The target was holo-[acyl-carrier-protein] synthase from Streptococcus pyogenes.

Target sequence: MIVGHGIDLQEISAIEKVYQRNPRFAQKILTEQELAIFESFPYKRRLSYLAGRWSGKEAFAKAIGTGIGRLTFQDIEILNDVRGCPILTKSPFKGNSFISISHSGNYVQASVILEDKK

Starting antibody Fv, numbered sequentially along each chain: VH: QVQLVQSGAEVKKPGASVKVSCKGSGYIFKKKVIHWVRQAPGQRLEWIGEIIPLDRQAKYNQKFKGRVTLTVDISASTAYMELSSLRSEDTAVYYCARSHLTSPSFSFFDIWGQGTLVTVSS VL: DVVMTQSPLSLPVTPGEPASISCRSSQSLQSSSGKNFLNWYLQKPGQSPQLLIYGASNRASGVPDRFSGSGSGTDFTLKISRVEAEDVGVYYCMQGYDDPFTFGQGTKVEIK

Every structure and binding outcome here was computed, not measured in an experiment.

Scoring the first candidate, heavy-chain L54S and P104N, suggested poorer binding. In CDR-H2, Leu54 had rested against target Gln33 and Leu79, whereas serine offered only a hydrogen bond to Gln33. In CDR-H3, Pro104 had touched target Glu39 and hydrogen-bonded through its backbone to Arg46, while asparagine found no lasting partner. Either loss could have mattered.

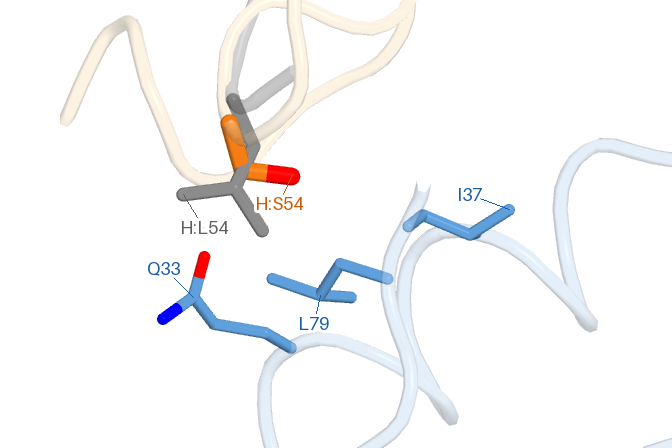
Heavy-chain L54S, with the old side chain in gray, the new one in orange, and target Gln33, Ile37 and Leu79 in blue. Dashes in these pictures mark polar contacts in a single prediction; the discussion ignores those that don't recur across predictions.

With heavy-chain P104S and light-chain G96S, predicted engagement with the target faded. Ser104 also gave up the proline's contacts with target Glu39 and Arg46. In CDR-L3, Ser96 preserved glycine's backbone hydrogen bond to target Tyr43, making the heavy-chain change the likelier cause. The starting design remained the baseline.

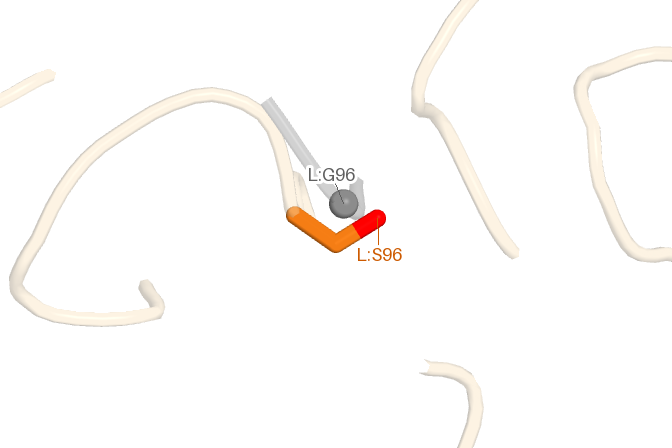
Light-chain G96S, with no target residue near enough to draw.

Following heavy-chain V33T and S103D, the target was expected to be bound slightly better than by the baseline. Threonine is about the size of valine, and in CDR-H1 it kept the contact with target Ser40 while adding a hydrogen bond. That may have outweighed the bond to target Gln27 lost when Ser103 became aspartate. Both changes were carried forward.

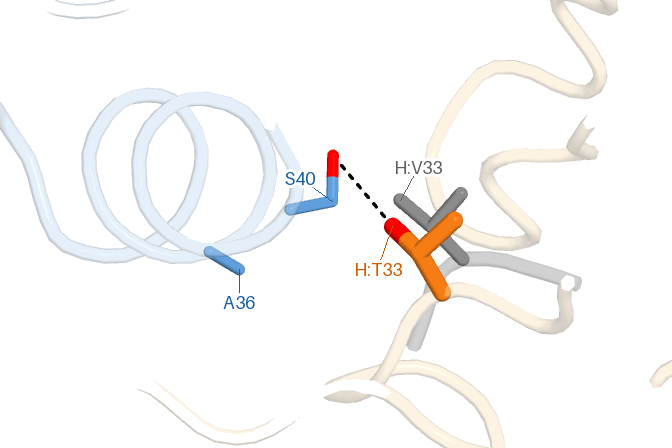
Heavy-chain V33T beside target Ala36 and Ser40.

Under heavy-chain K59Q and light-chain D99N, modelled binding was far worse. Lys59 had lain against target Arg45 despite their shared positive charge, and Asp99 had formed a salt bridge with that arginine. The candidate could not be placed reliably, so its contacts were unknown. Losing the bridge plausibly cost more than removing the repulsion saved.

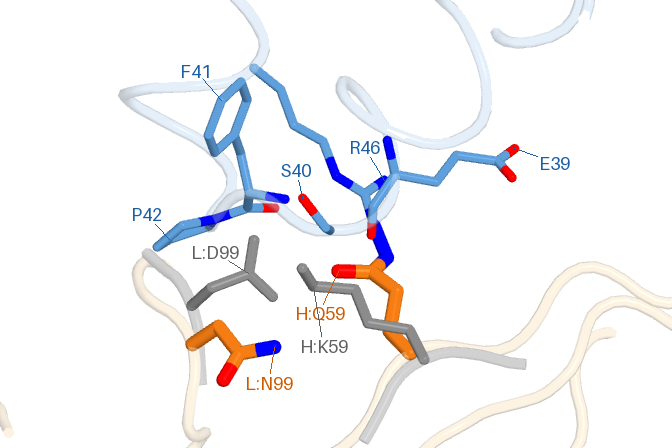
Heavy-chain K59Q and light-chain D99N near target Glu39, Ser40, Phe41, Pro42 and Arg46, with the old binder overlaid on the new pose.

Scoring heavy-chain I52V and S105G suggested essentially unchanged binding. The shorter Val52 still reached target Ile37 but no longer Phe41. Gly105 lost serine's contact with target Tyr19 while keeping the backbone hydrogen bond to Arg46. The trimming appeared tolerable, but the baseline stayed.

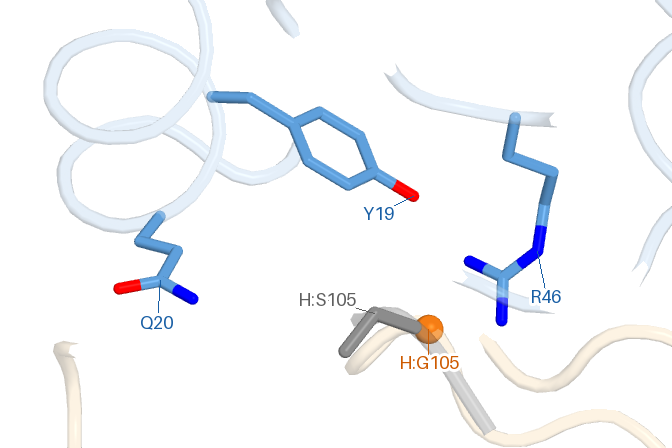
Heavy-chain S105G with target Tyr19, Gln20 and Arg46.

For the candidate with heavy-chain I52F and light-chain F37L, computed engagement weakened. Phe52 met target Ala36 and Ile37, where isoleucine had met Ile37 and Phe41. In CDR-L1, Leu37 still touched target Tyr43, though without an aromatic ring, and its neighbors lost hydrogen bonds to target Glu16 and Gln20. Either new shape may have disturbed the fit.

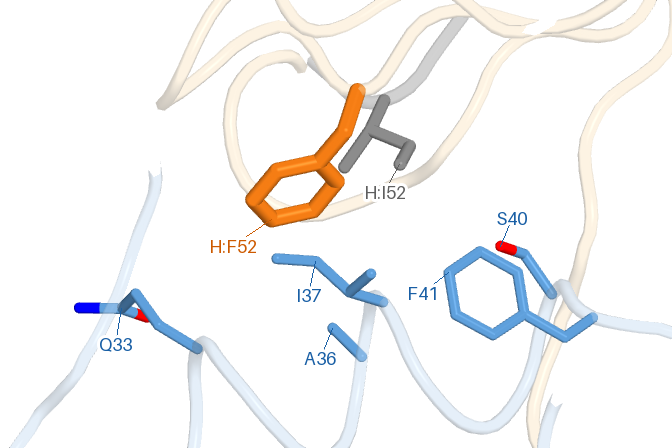
Heavy-chain I52F among target Gln33, Ala36, Ile37, Ser40 and Phe41.

After heavy-chain H35Q and L101W, the target was predicted to be bound about as well as by the baseline. Position 35 only grazed target Ser40 with either side chain. Leu101 had contacted target Phe38, Glu39 and Arg46, and tryptophan instead lay against target Leu35 and Glu39. The extra bulk seemed merely to exchange contacts, and neither change was kept.

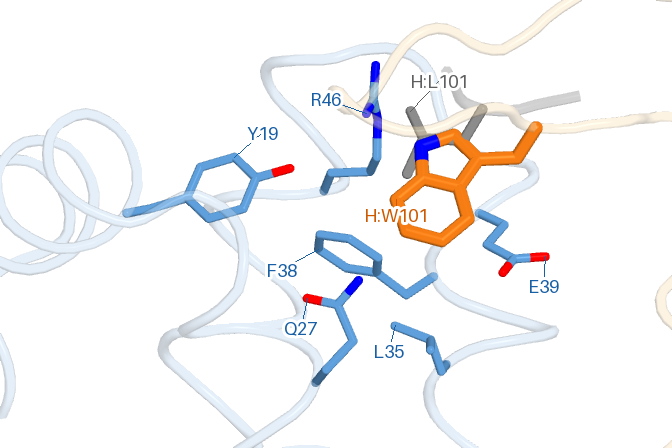
Heavy-chain L101W with target residues including Leu35, Phe38, Glu39 and Arg46.

Under heavy-chain D55V and S105G, predicted binding was better. Asp55 had hardly reached target Ile37 and Asn80, whereas valine settled against Gln33 and Ile37. Gly105 again shed the contact with target Tyr19 and kept the backbone bond to Arg46. Since S105G had already appeared in a neutral pair, a nonpolar partner for Ile37 was the likelier source of the gain, though D55V was never tested alone. This candidate became the baseline.

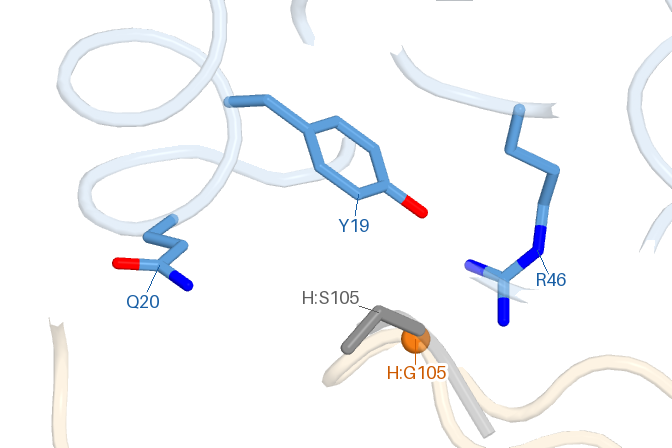
Heavy-chain S105G near target Tyr19, Gln20 and Arg46.

Scoring heavy-chain V55E with light-chain S31D suggested far poorer binding. Glu55 kept touching target Ile37 but left Gln33 for Leu79, Asn80 and a salt bridge with Arg53. Meanwhile, heavy-chain Ile52 and Leu54 lost contacts along the target helix. Asp31 retained serine's contacts with target Gln20 and Tyr43. A shifted CDR-H2, or the cost of partly burying either new charge, may have outweighed the bridge.

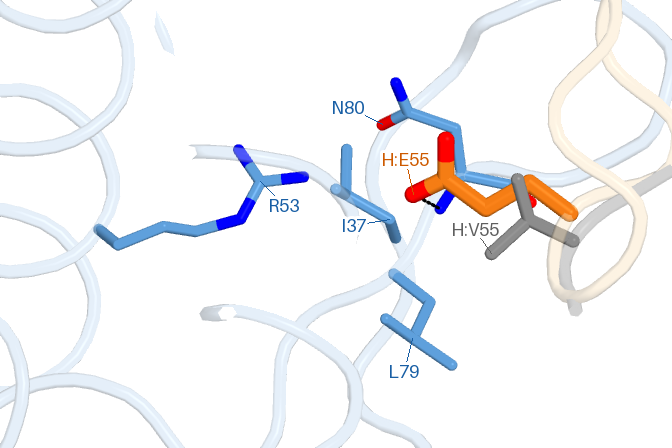
Heavy-chain V55E with target Ile37, Arg53, Leu79 and Asn80, the old binder overlaid on the new pose.

With heavy-chain G105P and light-chain F101Y, modelled engagement fell sharply. Pro105 kept the backbone bond to target Arg46 and added contacts with Tyr19 and Pro23. Tyr101 stayed against target Pro42 and gained a hydrogen bond to the Ser40 backbone. However, heavy-chain Leu101 lost target Arg46, and light-chain Asp99 lost its salt bridge to Arg45. Rigid proline may have strained the loop.

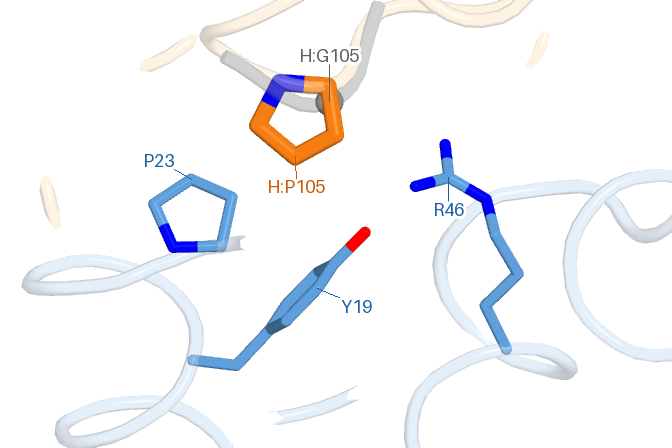
Heavy-chain G105P beside target Tyr19, Pro23 and Arg46.

Following heavy-chain D103Q and light-chain S31W, the target was expected to be bound far worse. In the baseline, Asp103 had a salt bridge to target Arg24, and Ser31 hydrogen-bonded to target Gln20 while touching Tyr43. No trustworthy arrangement emerged for the candidate. Tryptophan may have been too large for the serine's place, but the lost charge could also have contributed.

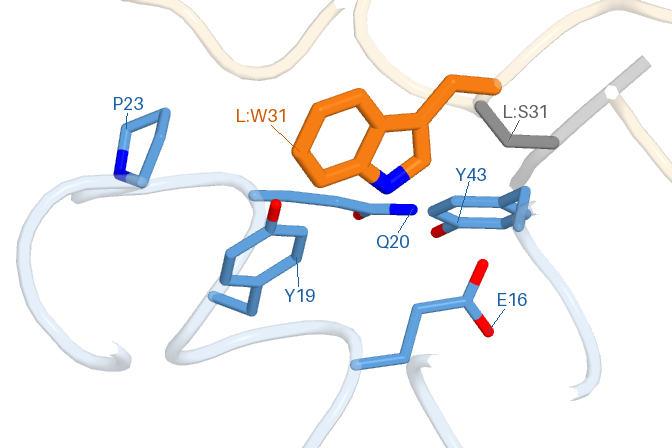
Light-chain S31W with target Glu16, Tyr19, Gln20, Pro23 and Tyr43.

Under light-chain F37H and F101Y, computed binding was largely unaffected, and the baseline stood. Histidine kept a ring against target Tyr43. Tyr101 held phenylalanine's contact with target Pro42 and added hydrogen bonds to the backbone of Ser40 and Phe41. Tolerance of tyrosine here pointed toward heavy-chain G105P, or that particular pairing, as the cause of the earlier drop.

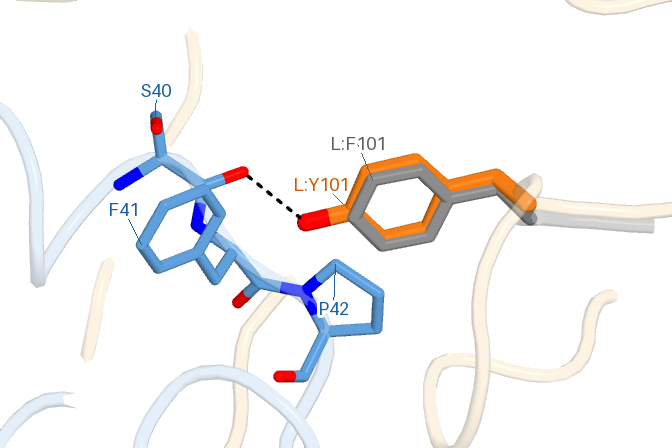
Light-chain F101Y beside target Ser40, Phe41 and Pro42.

Scoring heavy-chain P104D and S107L suggested slightly better binding. In this baseline Pro104 only brushed target Pro23, so it had little to lose, and aspartate made no stable contact. Ser107 had only skimmed target Phe41 and Arg46, while leucine rested against Ser40, perhaps explaining the small gain. Both changes entered the baseline.

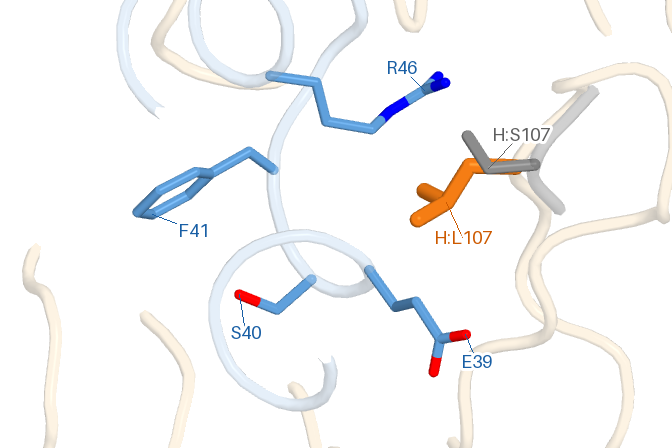
Heavy-chain S107L with target Glu39, Ser40, Phe41 and Arg46.

For heavy-chain L54Y with light-chain G96M, predicted engagement remained about steady. Tyr54 kept leucine's contacts with target Glu32, Gln33 and Ala36 and added a hydrogen bond to Glu32. Met96 preserved the backbone bond to target Tyr43. Heavy-chain Leu107 slipped off target Ser40, possibly offsetting any benefit, and the pair was not retained.

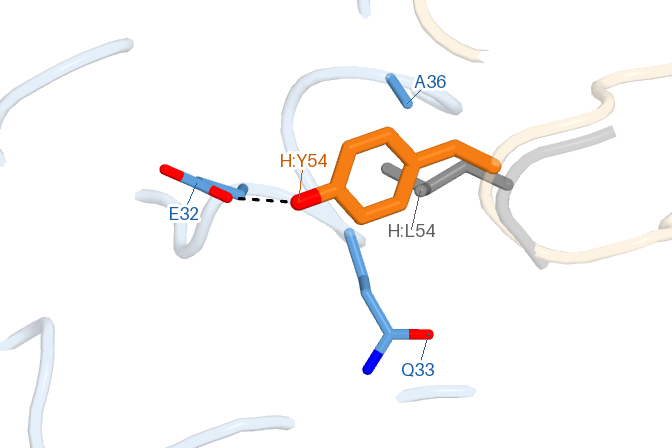
Heavy-chain L54Y beside target Glu32, Gln33 and Ala36.

After heavy-chain K31D and light-chain F101Y, the target was predicted to be bound slightly worse than by the baseline. Lys31 had scarcely touched target Glu32, and aspartate put a like charge near it. Tyr101 again touched target Pro42 and bonded to the Ser40 backbone, while light-chain Asp99 lost its bridge to Arg45. Either the repulsion or the missing bridge could explain the dip.

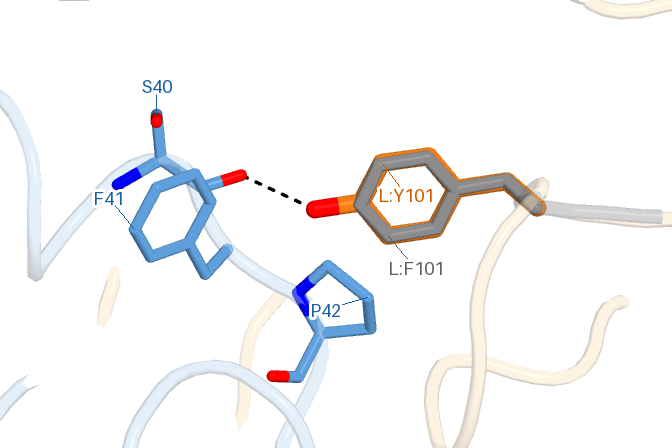
Light-chain F101Y near target Ser40, Phe41 and Pro42.

Under heavy-chain L54K and V55L, modelled binding was slightly worse. Lys54 traded leucine's fit against target Glu32, Gln33 and Ala36 for a salt bridge to Glu32, while Leu55 kept valine's contacts with target Gln33 and Ile37. The charge pair apparently did not repay the lost packing.

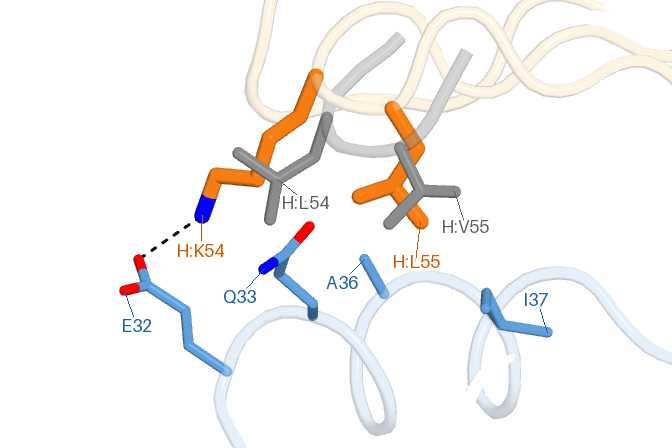
Heavy-chain L54K and V55L with target Glu32, Gln33, Ala36 and Ile37.

The best design overall carried heavy-chain V33T, D55V, S103D, P104D, S105G and S107L, with the light chain unchanged. It had a confidently modelled interface and was predicted to bind far better than the start.

Final sequence: VH: QVQLVQSGAEVKKPGASVKVSCKGSGYIFKKKTIHWVRQAPGQRLEWIGEIIPLVRQAKYNQKFKGRVTLTVDISASTAYMELSSLRSEDTAVYYCARSHLTDDGFLFFDIWGQGTLVTVSS VL: DVVMTQSPLSLPVTPGEPASISCRSSQSLQSSSGKNFLNWYLQKPGQSPQLLIYGASNRASGVPDRFSGSGSGTDFTLKISRVEAEDVGVYYCMQGYDDPFTFGQGTKVEIK

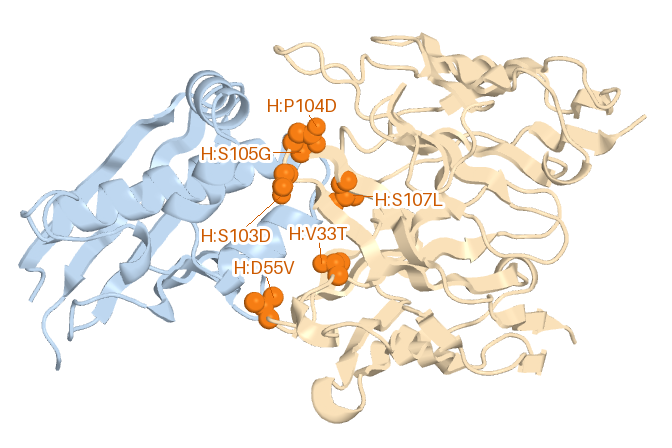
The final complex, with the target in pale blue, the binder in pale orange and side chains that differ from the start as orange spheres.

The predictions favored modestly sized, mostly nonpolar side chains along the target helix from Glu32 to Ser40, supplied by heavy-chain Thr33, Ile52, Leu54, Val55, Leu101 and Leu107. Heavy-chain position 105 met target Arg46 through its backbone, with glycine or serine both tolerated.

On the light chain, they favored small polar residues at 31 to 33 facing target Glu16 and Gln20, and rings at 37, 97 and 101 around target Pro42, Tyr43 and Lys44. Light-chain positions 96 and 97 contributed backbone hydrogen bonds, and the acidic Asp98 and Asp99 paired with target Lys44 and Arg45.

Because changes came in pairs, the cautions remain inferences. The predictions argued against charge at heavy-chain 54 or 55, an acid at 31, a large ring at 52 and proline at 105. They also disfavored bulk or charge at light-chain 31, and new contacts that came at the expense of helix packing or the salt bridge to target Arg45.